# Fitting a minibinder to a PspA/IM30 family protein

The surface this binder covers is helical, with a strip of small and hydrophobic side chains bordered by charged ones, many of them arginines. It belongs to a PspA/IM30 family protein from a Gemmatimonadales bacterium.

Target sequence: MTKSTLFDRLNQELADFGKKAQAALDEGKLQIELLRYRRKQDNAARDLGLLVHRRERGGDFEQRRMDALLLRLDDLGKEISRLEGQIAEARSQRAASGAGAQGAPAEPGVPTAAP

Starting minibinder, 91 residues: PSNREILEEFLAIAKAPLSLEEFIDRVIEFFEKHGKSPFFVVAFAEAMEPVQEGNPDVAIEMIQRMIDEGAETPEEAHRIAEEVAEEAAAQ

In silico complex, binder last:
Amino acid sequence: MTKSTLFDRLNQELADFGKKAQAALDEGKLQIELLRYRRKQDNAARDLGLLVHRRERGGDFEQRRMDALLLRLDDLGKEISRLEGQIAEARSQRAASGAGAQGAPAEPGVPTAAP
Amino acid sequence: PSNREILEEFLAIAKAPLSLEEFIDRVIEFFEKHGKSPFFVVAFAEAMEPVQEGNPDVAIEMIQRMIDEGAETPEEAHRIAEEVAEEAAAQ
């Protein structure tokens, strides 16, 4: 299944249901991308662990592979941090703009039920 | 599929004893399958936050409570998720 074909259909469906659901869809896409990067990070960390084990058992010259894996983990960490920030911002904007506008039963200033 | 059926599928994924690789694949497939539903996209966005934070039990509670209360609208899904998140933060 291609991601672009799914996104085209989702965008059409959002036009049918209104634009306030767009923020939730955008956040969902970011959550999926974060999972993909975490998979990549997990795989790279596993590869590094196997490499370290082999080196400690007397394996010869694998420094280039280790350096490449370390650089990859650095890059993945940066991308994960960027995505986490984007998700946090999307959640903040979605909460501010959409959740209370959809026929909320209370107006500003109405007392909330006490716990 | 009904909103309840979607939530039951989500709960099954969240509770399954999956490797990280299997969980990621299943969640991606799940999102692609139901992404046309405004109810689903809101419920998914709410539940995935605690999953990403390493607290899948909070996500499971959100989904279970949406089922138990018979949530039908995106607003209900959001309200229930917010309540569960606040309860978890108080612990």

The starting binder meets the target mainly through its second and third helices. Each round mutates the incumbent, the best design so far, and is judged against it. Every structure here, and every gain, loss or tie, is estimated by computation rather than measured.

## Round 1: Ile24→Leu

With Ile24→Leu, the modelled interface deteriorates sharply. The binder's Ile24, in helix 2, rests against target Leu35 and Arg39, whereas the variant cannot be placed reliably. Leucine is just as large and similarly greasy but branches differently, which suggests that shape matters here.

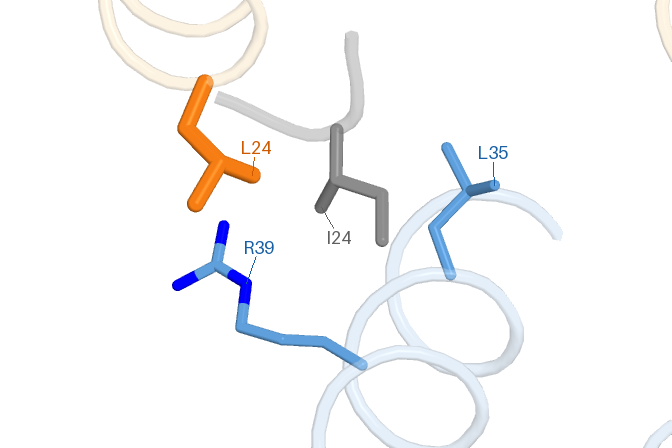
Ile24→Leu overlaid on the earlier pose, with the old side chain gray, the new one orange, and target Leu35 and Arg39 blue. These views use one predicted model apiece and draw its polar contacts as dashes; the text follows the consensus of the predictions, so the two can differ.

## Round 2: Glu21→Trp

The modelled interface deteriorates under Glu21→Trp. The binder's glutamate forms a salt bridge with target Arg39, which neutral tryptophan cannot do. That loss is a plausible cause, though the variant has no dependable pose to inspect.

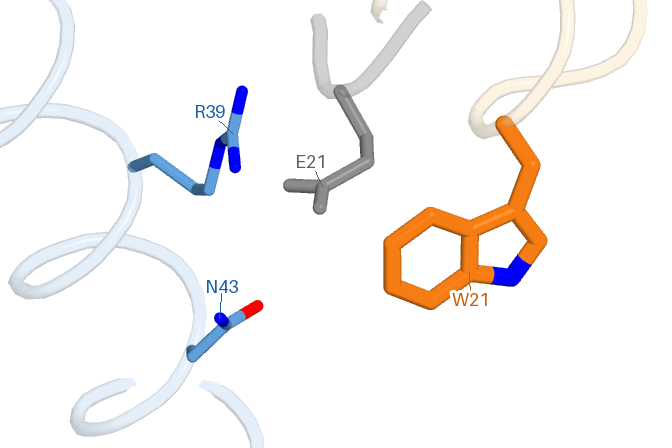
Glu21→Trp overlaid on the earlier pose, beside target Arg39 and Asn43.

## Round 3: Val41→Arg

Val41→Arg makes the modelled interface deteriorate badly. Val41, in binder helix 3, sits on target Ala24 and Leu25. A long, charged side chain probably suits this nonpolar patch poorly, and no convincing complex emerges.

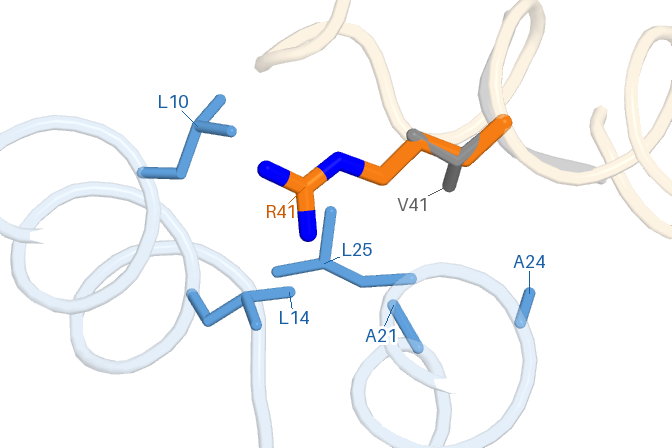
Val41→Arg on the earlier pose, with target residues including Ala21, Ala24 and Leu25.

## Round 4: Ala45→Trp + Glu46→Asp

Given Ala45→Trp + Glu46→Asp, the modelled interface deteriorates steeply. In the incumbent, Ala45 touches target Glu27 and Glu46 pairs with target Arg94; the variant's placement is uncertain. Tryptophan may be too bulky, but this round cannot separate the two mutations.

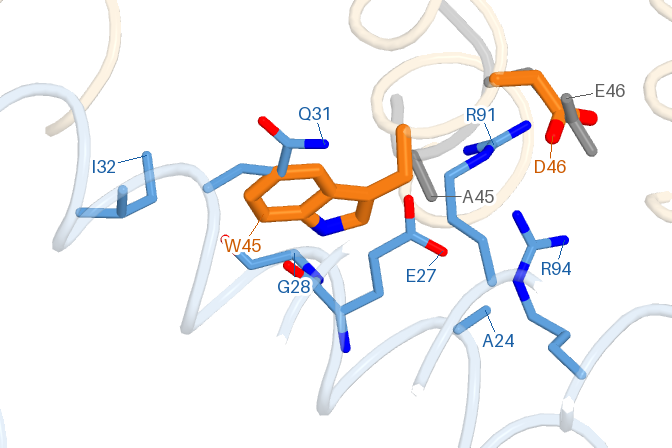
Ala45→Trp + Glu46→Asp on the earlier pose, near target Glu27, Gln31, Arg91 and Arg94.

## Round 5: Ala45→Glu

Ala45→Glu also causes a large deterioration in the modelled interface. It would put an acid against target Glu27, and no reliable pose results. Repulsion may contribute, though a lack of room would account for both glutamate and tryptophan.

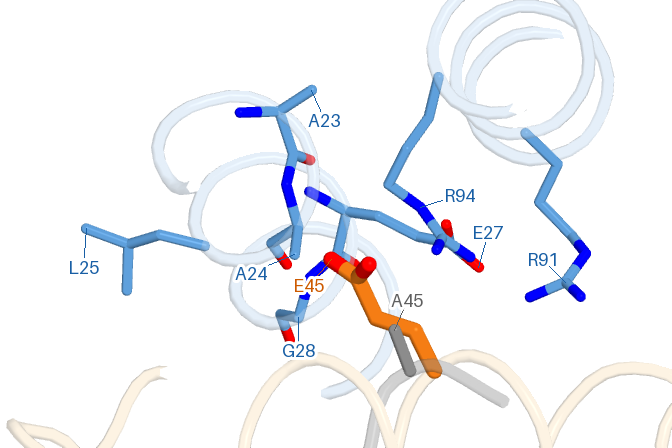
Ala45→Glu on the earlier pose, near target Ala24, Glu27 and Gly28.

## Round 6: Ile28→Glu

With Ile28→Glu, the modelled interface improves, and the variant becomes the incumbent. The binder's isoleucine lies against target Ile32 and Arg36. Glutamate might seem a natural partner for that arginine, yet it makes no lasting target contact, so its contacts do not explain the gain. The binder adopts a different pose, in which its Leu20, Phe31 and Gln52 also lack steady partners.

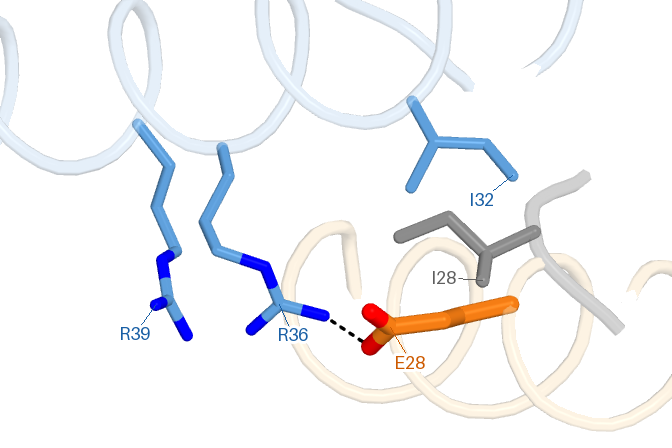
Ile28→Glu with target Ile32, Arg36 and Arg39.

## Round 7: Gln52→Trp

The modelled interface deteriorates with Gln52→Trp. Unlike the disengaged glutamine, the tryptophan reaches target Leu25, while the pose shifts and binder His78 meets target Arg36. These added contacts apparently do not make up for the rearrangement.

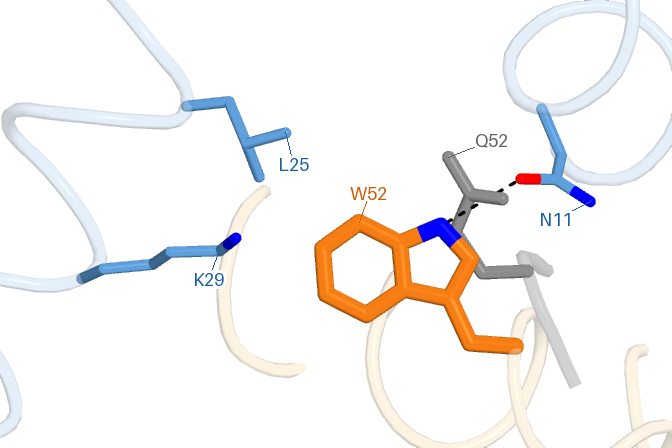
Gln52→Trp near target Asn11, Leu25 and Lys29, with the old binder overlaid on the new pose.

## Round 8: Phe31→Asp

After Phe31→Asp, the modelled interface deteriorates. The aspartate gains a salt bridge to target Arg94 where phenylalanine has no steady partner. As the binder shifts, its Met48 and Pro56 find contacts near the target's N-terminus, but its Val41 leaves target Ala24, possibly a poor trade.

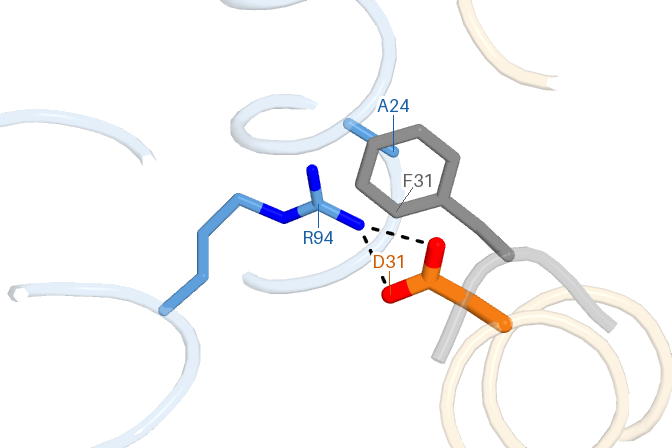
Phe31→Asp near target Ala24 and Arg94, with the old binder overlaid on the new pose.

## Round 9: Leu20→Glu

Leu20→Glu improves the modelled interface and is carried forward alongside Glu28. An unengaged leucine gives way to an acid near target Asp42, a pairing of like charges that cannot explain the gain. The accompanying shift may matter more: in the new incumbent, binder Phe31 and Gln52 are back on the target helix.

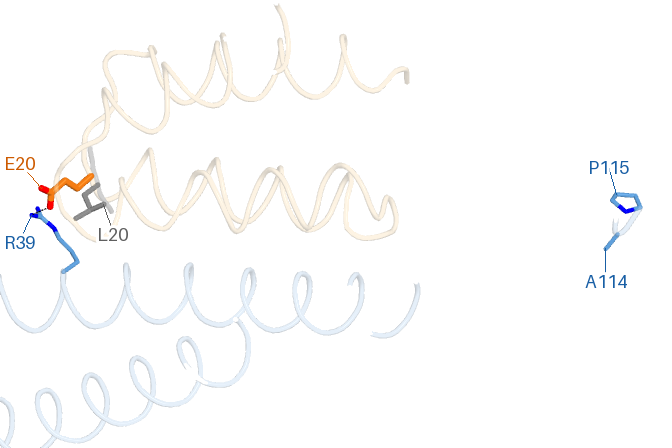
Leu20→Glu with target Arg39, Ala114 and Pro115.

## Round 10: Glu20→Trp

Under Glu20→Trp, the modelled interface deteriorates. The like-charge encounter with target Asp42 disappears, but the tryptophan settles on target Arg9 and Glu13 in a different pose. Since glutamate beats both leucine and tryptophan, this position may prefer a charged side chain to a hydrophobic one.

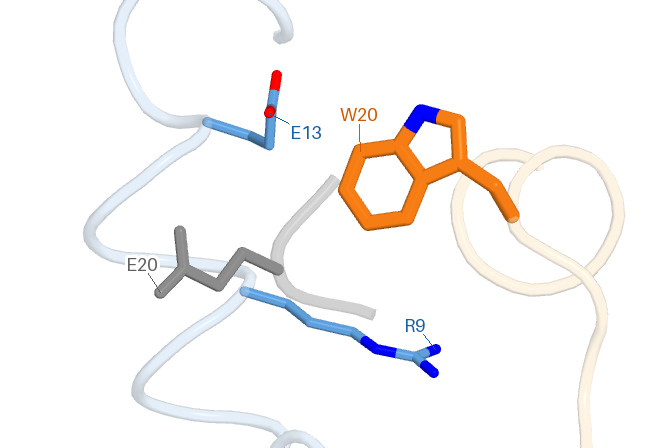
Glu20→Trp beside target Arg9 and Glu13, with the old binder superposed on the new pose.

## Round 11: Gln52→Leu

The modelled interface deteriorates sharply with Gln52→Leu. The incumbent's Gln52 hydrogen-bonds to target Gln31 and Arg38 while leaning on target Leu34 and Leu35. Leucine's side chain cannot make hydrogen bonds, which may be why this variant finds no trustworthy pose.

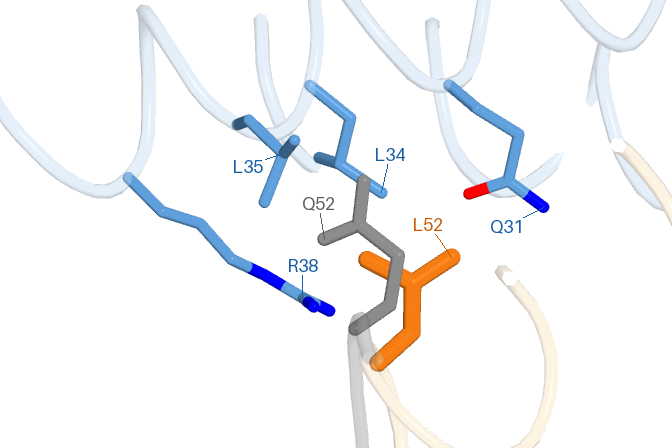
Gln52→Leu on the earlier pose, among target Gln31, Leu34, Leu35 and Arg38.

## Round 12: Glu49→Tyr + Glu75→Leu

Glu49→Tyr + Glu75→Leu leaves the modelled interface essentially unchanged, so the incumbent stays. Binder Glu49 sits near the like charge of target Glu27; tyrosine hydrogen-bonds to that residue and also touches target Gln31, Ile87 and Arg91. The pose shifts, and the backbone of binder Ala45 bonds to target Gln31, but binder position 75 loses its contact with target Gln102. Gains and losses may cancel.

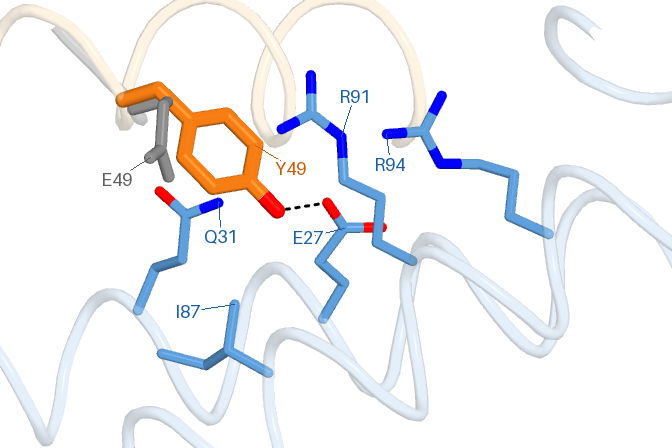
Glu49→Tyr near target Glu27, Gln31, Ile87 and Arg91, with the old binder on the new pose.

## Round 13: Phe31→Arg + Met48→Leu

With Phe31→Arg + Met48→Leu, the modelled interface deteriorates severely. Binder Phe31 covers target Leu25, Gly28, Lys29 and Ile32, and binder Met48 touches target Gln31. The variant has no well-defined pose. Losing a flat ring over the space glycine leaves could be costly, but either mutation may be responsible.

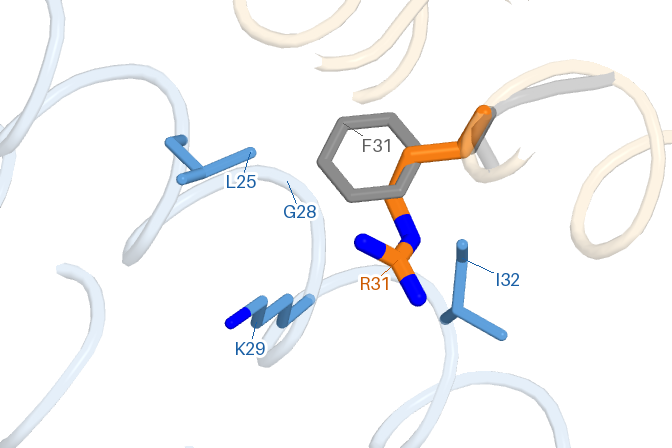
Phe31→Arg on the earlier pose, against target Leu25, Gly28, Lys29 and Ile32.

## Round 14: Gln52→Ala

Gln52→Ala brings a steep deterioration in the modelled interface. In a shifted pose, alanine only grazes target Gln31 and Arg38. It gives up both glutamine's hydrogen bonds and its reach to target Leu34 and Leu35, a likely double cost.

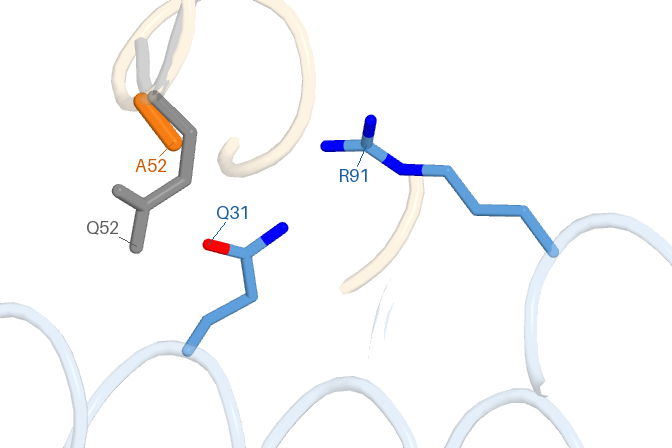
Gln52→Ala near target Gln31 and Arg91, with the old binder on the new pose.

## Round 15: Glu76→Lys

The modelled interface holds about level with Glu76→Lys, and the mutation is not kept. Neither side chain at this site in binder helix 5 has a steady target contact, which probably explains why reversing the charge matters so little.

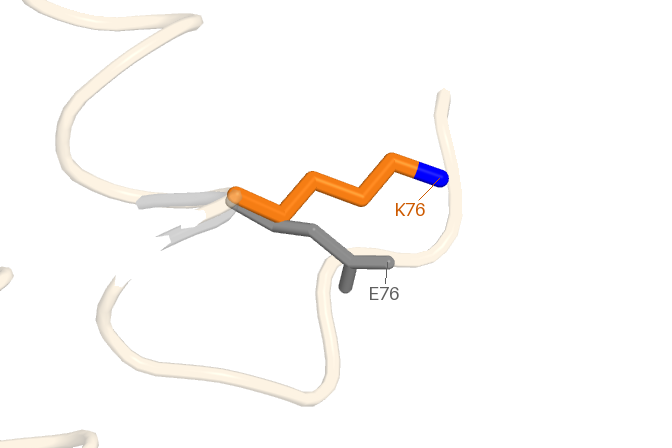
Glu76→Lys with the old binder on the new pose and no target residue near enough to draw.

## Round 16: Ile24→Trp + Val41→Phe

Ile24→Trp + Val41→Phe makes the modelled interface deteriorate greatly. Binder position 24 leaves target Leu35 and Arg36 for target Arg9, Leu10, Glu13 and Phe17. Binder position 41 keeps target Ala24 but trades Ala21 and Leu25 for Glu27. The different pose suggests that one or both rings are too large for the original seat.

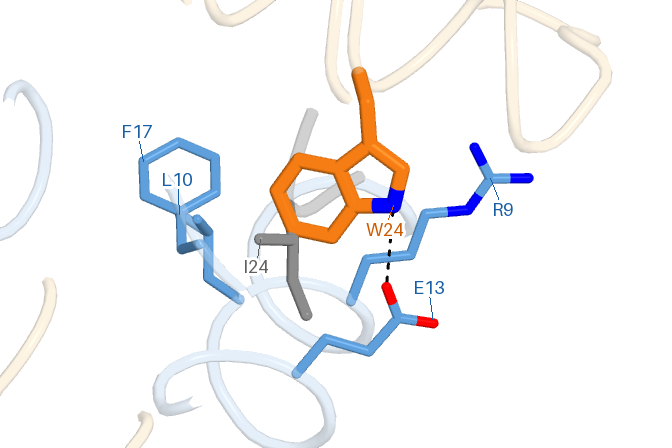
Ile24→Trp near target Arg9, Leu10, Glu13 and Phe17, with the old binder on the new pose.

## Round 17: Glu46→Asp + Gln52→Leu

With Glu46→Asp + Gln52→Leu, the modelled interface improves, and both mutations enter the incumbent. Binder Asp46 retains the salt bridge to target Arg94. Binder Leu52 loses glutamine's side-chain hydrogen bonds but nestles against target Gln31, Leu34 and Leu35, keeping a backbone bond to target Arg38. The backbone of binder Ala45 gains a hydrogen bond to target Gln31.

Leu52 alone fares badly in round 11, so Asp46 makes the difference in that background. Perhaps the shorter acid draws helix 3 into a position that suits leucine. Whether Asp46 helps by itself is untested.

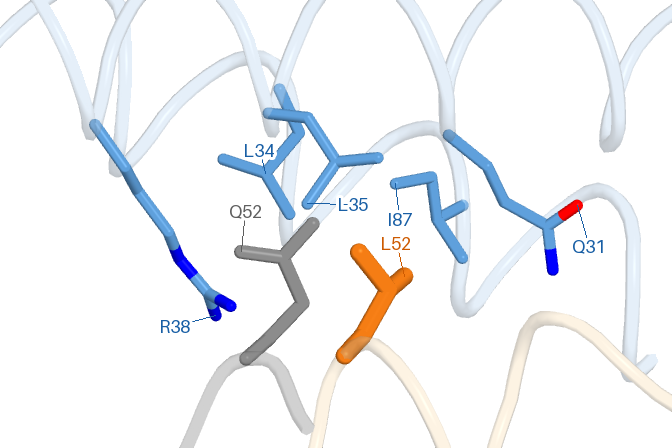
Gln52→Leu among target Gln31, Leu34, Leu35, Arg38 and Ile87.

## Round 18: Ile24→Arg

The modelled interface deteriorates with Ile24→Arg. The binder's isoleucine rests on target Leu35 and Arg36, whereas arginine finds no stable partner and the pose changes. Lost hydrophobic fit and repulsion from the target's arginines are both plausible causes.

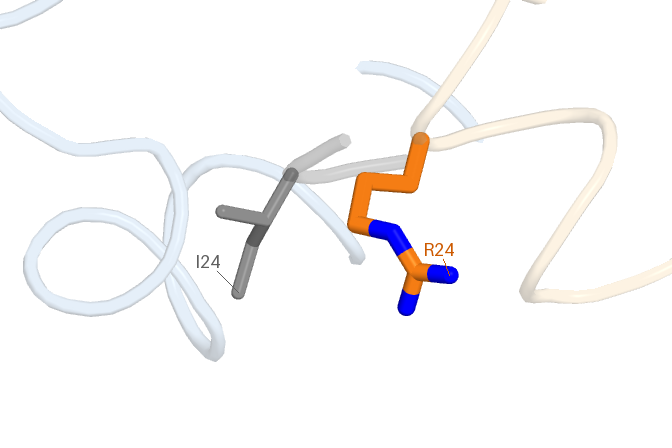
Ile24→Arg with the old binder on the new pose and no target residue within drawing range.

## The best design: Leu20→Glu + Ile28→Glu + Glu46→Asp + Gln52→Leu

The round 17 variant ranks highest, with a confidently modelled interface that is greatly improved over the start.

Final sequence: PSNREILEEFLAIAKAPLSEEEFIDRVEEFFEKHGKSPFFVVAFADAMEPVLEGNPDVAIEMIQRMIDEGAETPEEAHRIAEEVAEEAAAQ

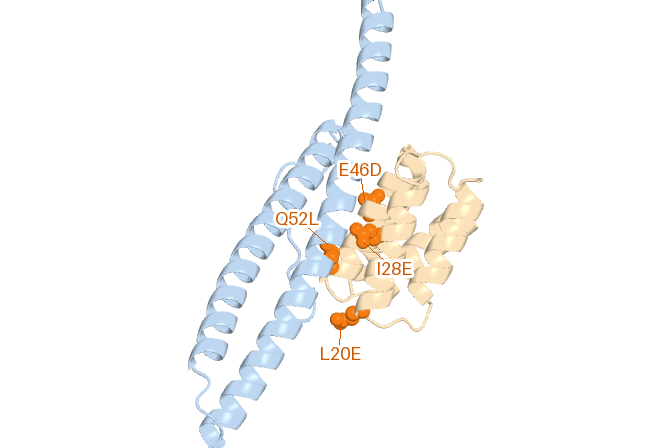
The final complex, with the target pale blue, the binder pale orange and side chains that differ from the start as orange spheres.

## What this target wants

The predictions favor a closely fitted hydrophobic center. Binder Ile24 meets target Leu35, the binder's Phe31 and Phe44 lie over target Gly28 and Ile32, and its compact Val41 and Ala45 sit around target Ala24. Binder Pro38 and Pro74 cover target Phe17, although they, like Phe44, are never varied.

Around that center, the predictions favor acids facing arginines. In the final model, binder Glu20 pairs with target Arg39, binder Asp25 and Glu28 with target Arg36, binder Asp46 with target Arg94, and binder Glu49 with target Arg91. Binder position 52 does best when it reaches target Leu34 and Leu35, either as a hydrogen-bonding glutamine or as leucine accompanied by Asp46.

The models disfavor added bulk or charge at binder positions 24, 41 and 45, even a change of branching at 24, and alanine or tryptophan at 52. They also favor judging mutations in context, since a side chain that fails alone can belong to the best predicted interface once a nearby residue changes.